# Refining a minibinder against a DUF429 protein

A tyrosine, with a broad ring and a hydroxyl at its tip, stands on the helical part of this binding site. It belongs to the target, a DUF429 domain-containing protein from Piscirickettsiaceae, and shares the site with leucines, charged residues and a glycine-rich loop.

Target sequence: MPKALYVGIDLAGPANFADTCMAIEWQGKLNIHCGCSDTDILKILAPYLGKTPVFIALDAPLTYQEGGGYRDVDRALRQHLNQHGFAKIGVMAPTMTKMVYLTLRGLRLKECLSALPQTTLFETHPGAALLFSGADYDRVCNIKSNPQALATITDFLKQQIAFKQPITQDHQAMAVAAMLSAKRAALGQVFWQFQSDIVGQPALVL

Starting binder, 67 residues: SKKLSKKEVQKQFKELVRYVRKLEKSGDEEVNAVIYSKFLKTAEKLLRYGNVSVEEIHRAIRKALKR

Predicted complex (target, then binder):
Amino acid sequence: MPKALYVGIDLAGPANFADTCMAIEWQGKLNIHCGCSDTDILKILAPYLGKTPVFIALDAPLTYQEGGGYRDVDRALRQHLNQHGFAKIGVMAPTMTKMVYLTLRGLRLKECLSALPQTTLFETHPGAALLFSGADYDRVCNIKSNPQALATITDFLKQQIAFKQPITQDHQAMAVAAMLSAKRAALGQVFWQFQSDIVGQPALVL
Amino acid sequence: SKKLSKKEVQKQFKELVRYVRKLEKSGDEEVNAVIYSKFLKTAEKLLRYGNVSVEEIHRAIRKALKR
Repeated sequence: MPKALYVGIDLAGPANFADTCMAIEWQGKLNIHCGCSDTDILKILAPYLGKTPVFIALDAPLTYQEGGGYRDVDRALRQHLNQHGFAKIGVMAPTMTKMVYLTLRGLRLKECLSALPQTTLFETHPGAALLFSGADYDRVCNIKSNPQALATITDFLKQQIAFKQPITQDHQAMAVAAMLSAKRAALGQVFWQFQSDIVGQPALVL
Repeated sequence: SKKLSKKEVQKQFKELVRYVRKLEKSGDEEVNAVIYSKFLKTAEKLLRYGNVSVEEIHRAIRKALKR
């Protein structure tokens, strides 16, 4: 198996940097980092740069639609979720009030990370990735508010990758789900992907 | 590409504040989405060419919203 670094990042906006979690798999071993600034993300990646392929999936918009509103990728994902009965999983426009600062951080990280050697970026939606990989719908929907849902999703993730680090918040589970999307994409094994027409938009992968 | 001068950075920050002021006067989500799109375009220029952090932009906007 060729050596590669698989990375998932559940981004939070600049008011809540402490909610940012980054999951890394190297040679089958998972590590999860929380409270990550943009500088922290780059420092954690630094030992691998120029030495191995790096595949990163980010849970944030990495582009926006000129004039505002939903992107073609947002509409495609929402349609795909709805077609499979997953209508409760939200897909938000990058220019909504709740999203705009997350999008701002995503724009910066896309620029910084896309310049790194041997690095491939994806956008992902960890909730959708969990659902299409087989996680329980109600547990995914309630992961933020229900500790038993978090525990169920954690057990589901442990079936896919071995780790001993405790999962104590939903952002950690979502970072791992994002990382698994990056790994599936690198191996040609996505459950779903969409290649946007928006210039500079990475593929969204599940 | 060409880096923005200090004067040009200040001009772009003034433009961001102008967009925030428009958002304070608007209750229409469709109008707000358009304004946020223009905000992001200006912010992207600052991030790429202005040697400014996301945190600096966020702090400036928080200040403007408290007015």

The binder met the target through its second and third helices. Each candidate carried one binder edit and was compared with the current lead, the best design up to that point. All structures and binding effects described here were predicted by computer, not measured in a laboratory.

## 1. Y36Q

With Y36Q, the modelled interaction got much weaker. Tyr36, on the binder's second helix, had rested against the target's Thr95, Thr97 and Val100. Glutamine still touched Thr95 and Val100, added Met96 and hydrogen-bonded to the target backbone from Thr95 to Thr97. Other contacts shifted, and the binder's Lys41 lost its hydrogen bond to the target's Tyr64. The new bonds may not have repaid the cost of shielding a polar amide from water.

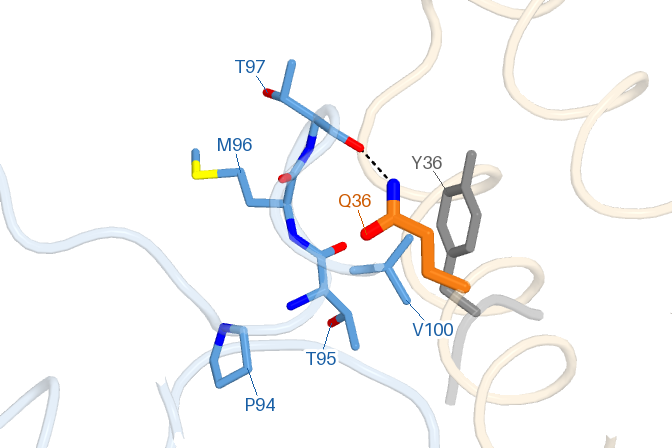
Y36Q beside the target's Thr95, Met96, Thr97 and Val100, with the old side chain gray, the new one orange and target residues blue. The close-ups each come from a single predicted structure, whose polar contacts are dashed; the text counts only contacts that most of the models share.

## 2. Y36R

Y36R ranked far below the current lead. The complex could not be modelled reliably, so arginine's contacts were unknown. A long, charged side chain plausibly suited the target's uncharged threonine and valine patch poorly.

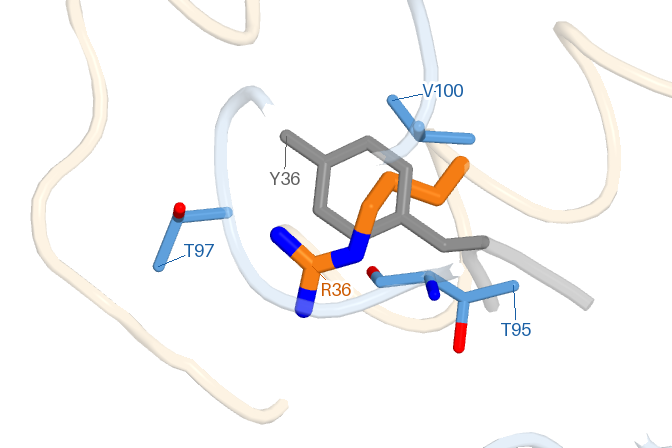
Y36R with the target's Thr95, Thr97 and Val100.

## 3. E55Y

The E55Y candidate underperformed badly in silico. Glu55, on the binder's third helix, had leaned on the target's Phe17. Pairing aromatic rings can be favorable, but no dependable binding arrangement emerged, perhaps because the ring was too bulky here.

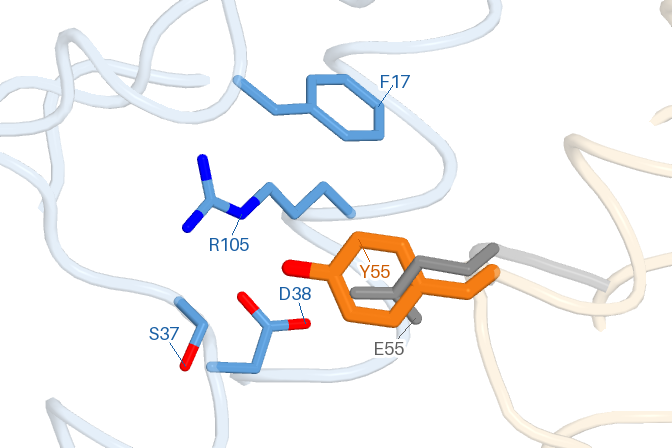
E55Y near the target's Phe17, Asp38 and Arg105.

## 4. R48Y

R48Y was predicted to be strongly deleterious. Arg48, on the binder's second helix, had lain against the target's Glu111 and formed a salt bridge with it. Tyrosine could not supply that positive charge, a likely reason for the drop, though its own placement was uncertain.

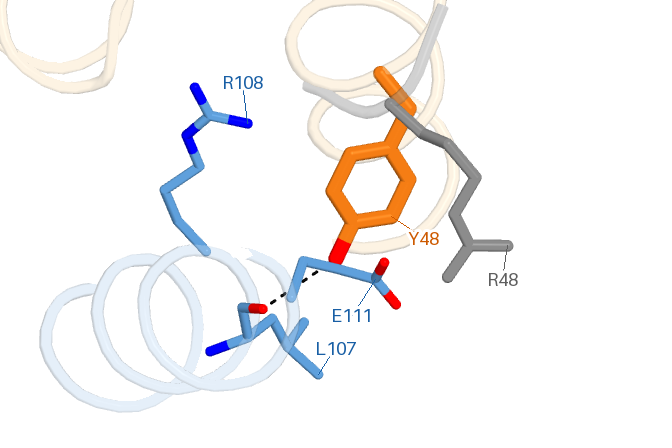
R48Y alongside the target's Leu107, Arg108 and Glu111.

## 5. K41L

K41L was expected to give a much weaker binder. Lys41, on the second helix, had formed a salt bridge with the target's Glu66 and a backbone hydrogen bond to Tyr64. Leucine hardly reached either, and the binder's Val54 also lost touch with the target's Pro14 and Leu104. This loop seemed to favor a long, flexible, charged partner.

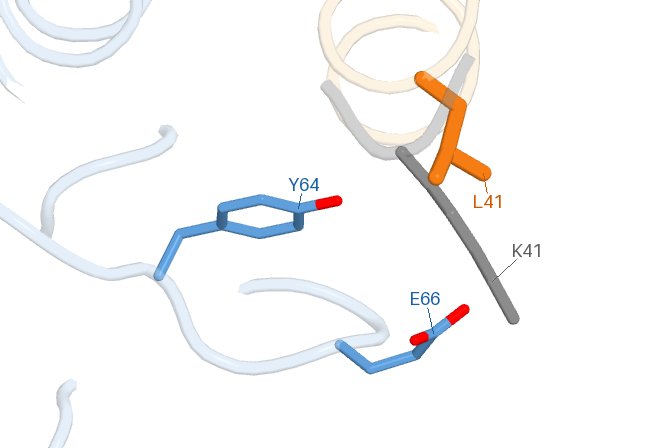
K41L facing the target's Tyr64 and Glu66.

## 6. R48D

Next came R48D, which ranked far lower than the current lead. No trustworthy geometry was obtained. Like tyrosine, aspartate removed the binder's salt bridge to the target's Glu111, and its negative charge may also have repelled that residue.

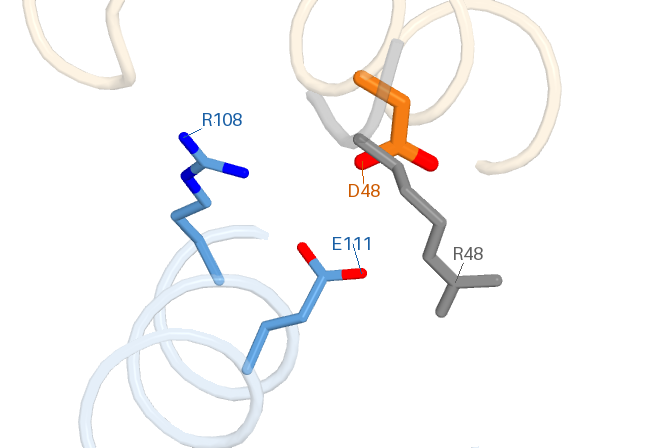
R48D with the target's Arg108 and Glu111.

## 7. K41W

The modelled interaction weakened sharply with K41W. Where the binder would sit was left unresolved. Tryptophan, like leucine, offered no charge to the target's Glu66, and its rigid rings may have crowded the loop.

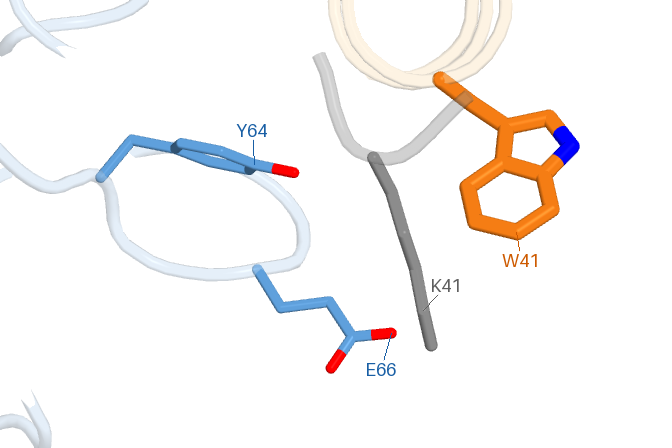
K41W by the target's Tyr64 and Glu66.

## 8. L47I

L47I underperformed the current lead. Leu47, on the binder's second helix, had nestled against the target's Leu104 and Arg108, with a backbone hydrogen bond to the latter. Isoleucine touched both but lost the bond. Its branch lies closer to the backbone, which may have disturbed the local fit.

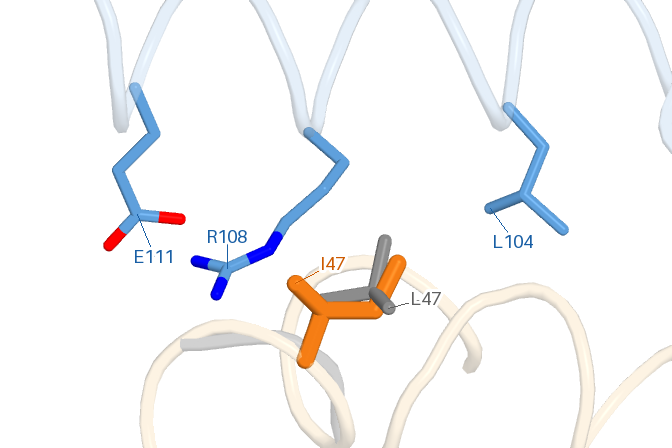
L47I among the target's Leu104, Arg108 and Glu111.

## 9. I61L

I61L was predicted to be neutral and was not kept. Either side chain, projecting from the binder's third helix, met the target's Tyr101, although the binder's Arg48 lost some contact with Glu111 on the target. The ring apparently accepted either hydrophobic shape.

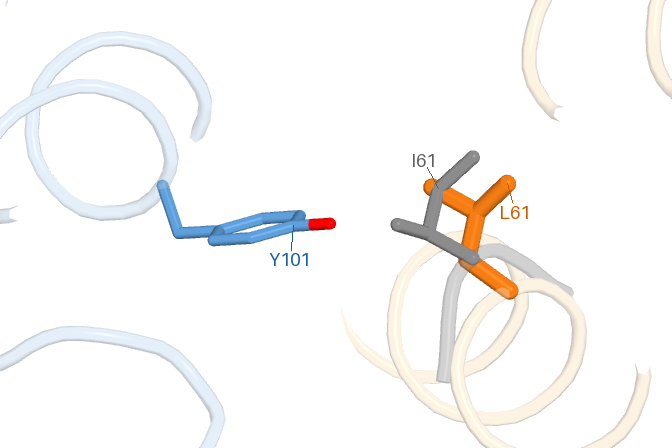
I61L next to the target's Tyr101.

## 10. Y36L

Y36L made the modelled interaction much stronger and became the current lead. Leucine kept tyrosine's contacts with the target's Thr95 and Val100 and exchanged Thr97 for Met96. The gain came even though the binder's Arg48 and Val54 lost some contact with the target's Glu111 and Arg108, respectively. Glutamine had also reached Met96, so that contact alone was not the explanation. More likely, the patch preferred a compact, nonpolar side chain.

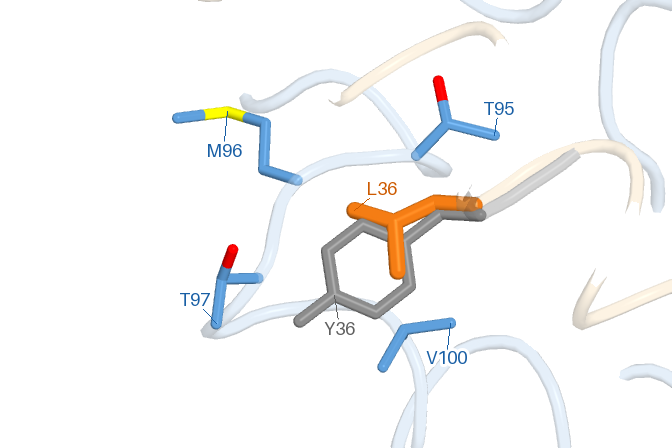
Y36L against the target's Thr95, Met96, Thr97 and Val100.

## 11. L36F

Against the new lead, L36F ranked far lower. Leucine's fit to the target's Thr95, Met96 and Val100 gave way to a complex too uncertain to interpret. Phenylalanine and tyrosine both trailed leucine, suggesting that shape mattered as well as hydrophobicity.

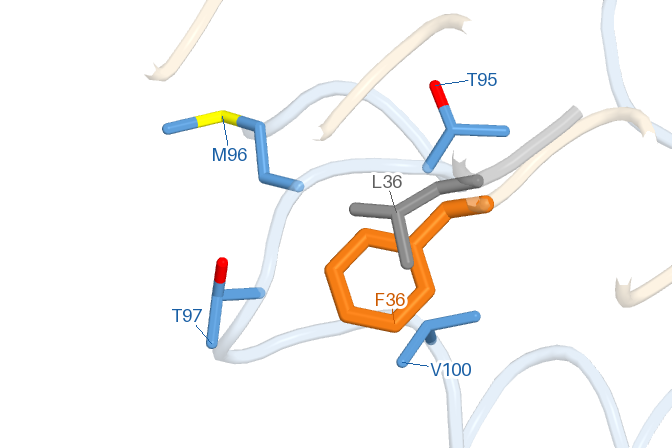
L36F with the target's Thr95, Met96, Thr97 and Val100.

## 12. E44Y

E44Y left the predicted binding about the same and was set aside. Glu44, on the binder's second helix, had hydrogen-bonded to the target's Tyr64 and touched Leu107. Tyrosine left Tyr64, spread over Leu104, Leu107 and Arg108, and hydrogen-bonded to Glu111. The new interactions may simply have balanced those given up.

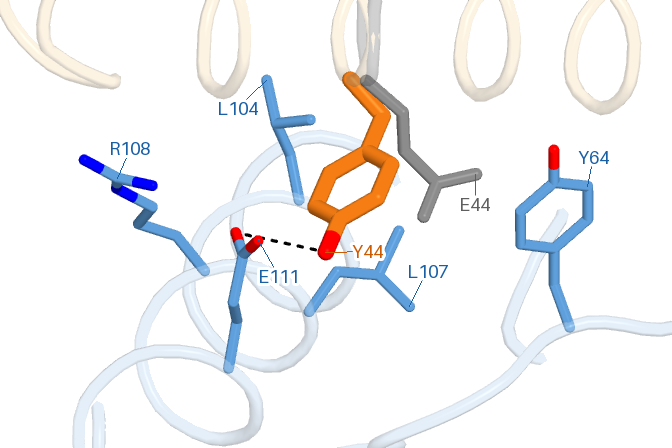
E44Y amid the target's Tyr64, Leu104, Leu107, Arg108 and Glu111.

## 13. E55Q

The E55Q candidate performed on a par with the current lead in silico and was not adopted. Glutamine lay against the target's Phe17 as glutamate had. Taken with the tyrosine result, this suggested that a slim shape counted for more than charge here.

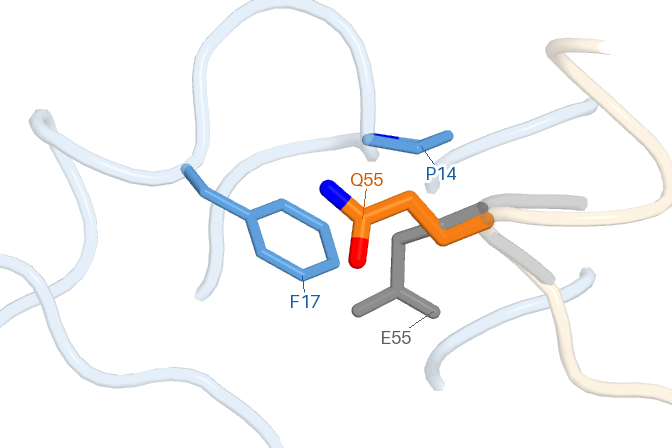
E55Q near the target's Pro14 and Phe17.

## 14. V20E

V20E was predicted to be beneficial and was carried forward alongside Y36L. Val20, on the binder's first helix, had made no consistent contact with the target. The longer glutamate hydrogen-bonded to the target's Tyr101, and the binder's Val54 regained its contact with the target's Arg108. A carboxylate is a good acceptor for a tyrosine hydroxyl, which probably accounted for the gain.

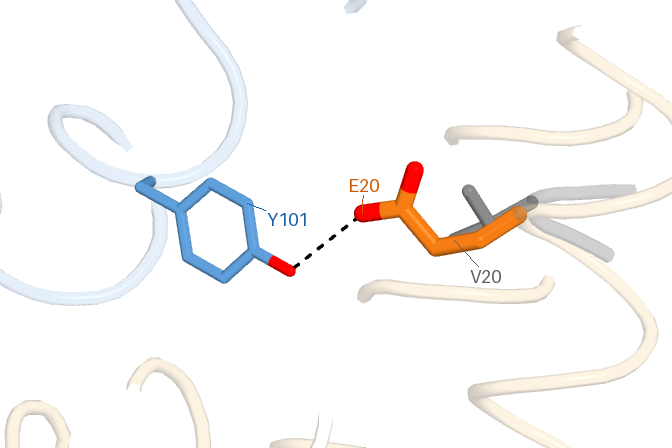
V20E with the target's Tyr101.

## 15. S37P

With S37P, the design was expected to be a far weaker binder. Ser37, on the binder's second helix, had touched the target's Tyr64 and Gly67 and hydrogen-bonded to the Gly67 backbone. Proline met Gly67, Gly68 and Thr95 but lost the bond, while the binder's Ala33 parted from the target's Gly68. Proline cannot donate a hydrogen bond and tends to distort helices, and either could have contributed.

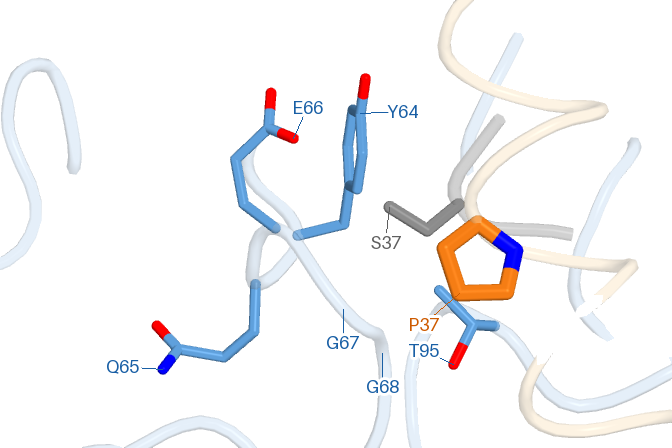
S37P along the target's loop from Tyr64 to Gly68, with Thr95.

## 16. A33S

A33S ranked level with the current lead, which stayed in place. Ala33, on the binder's second helix, had sat against the target's Gly68. Serine instead hydrogen-bonded to Thr95 and the Gly69 backbone, and the binder's Leu36 shifted from the target's Met96 to Thr97. The bonds may only have replaced ones otherwise made with water.

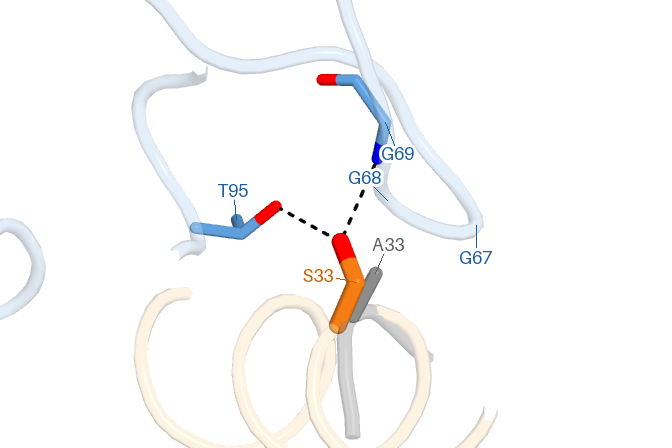
A33S beside the target's Gly67, Gly68, Gly69 and Thr95.

## 17. T42V

T42V had no clear predicted effect and was not retained. Neither side chain at this second-helix position engaged the target consistently, so swapping a hydroxyl for a methyl probably mattered little to the interface.

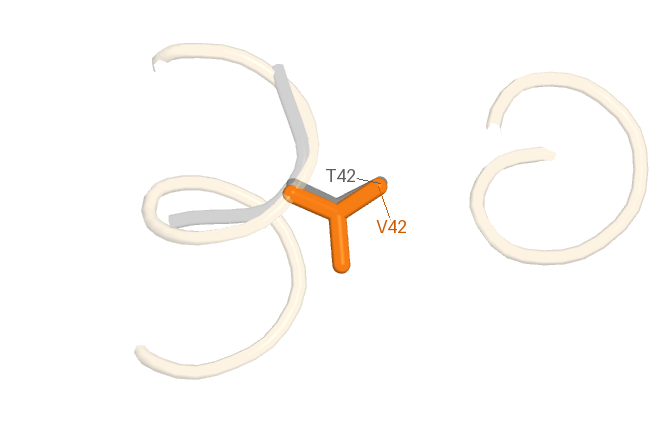
T42V, with no target residue close enough to be drawn.

## The final design

The best design was candidate 14, carrying Y36L and V20E. It ranked far above the starting binder, with a confidently predicted interface.

Final sequence: SKKLSKKEVQKQFKELVRYERKLEKSGDEEVNAVILSKFLKTAEKLLRYGNVSVEEIHRAIRKALKR

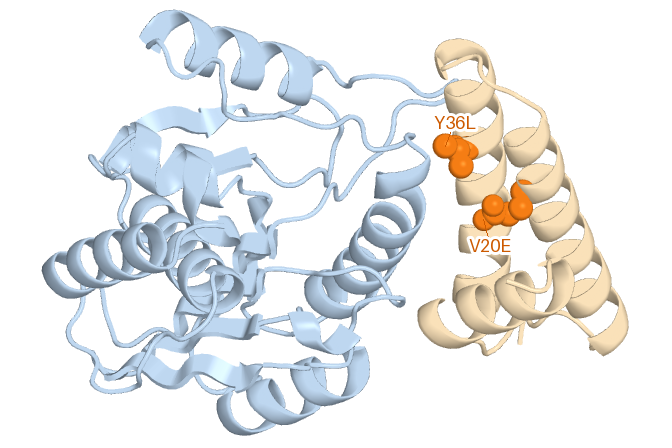
The final complex, with the target pale blue, the binder pale orange and the side chains that differ from the start as orange spheres.

## What this target wants from a binder

The predictions favored a hydrophobic center. At binder position 36, leucine suited the target's Thr95, Met96 and Val100 better than the aromatic, polar or charged alternatives tried. Leucine also beat isoleucine at position 47, while either served at 61. The binder's Phe39, Leu40, Val54 and His58 were never varied, but covered much of the surface formed by the target's Pro14, Tyr64, Val100, Tyr101 and Leu104.

Around that center, the models favored well-placed polar groups on the binder: Glu20 for the target's Tyr101, Ser37 for its Gly67 backbone, Lys41 for its Tyr64 and Arg48 for its Glu111. Lysine's salt bridge to the target's Glu66 was absent from the final model, so its value may go beyond charge pairing. Binder positions 33, 42 and 44 tolerated the edits tried, and position 55 accepted glutamate or glutamine.

The predictions argued against aromatic rings at binder positions 36, 41, 48 and 55, proline at 37, and replacing Lys41 or Arg48. Extra hydrogen bonds were no guarantee: they accompanied a predicted gain at position 20, no change at 33 and a large loss at 36.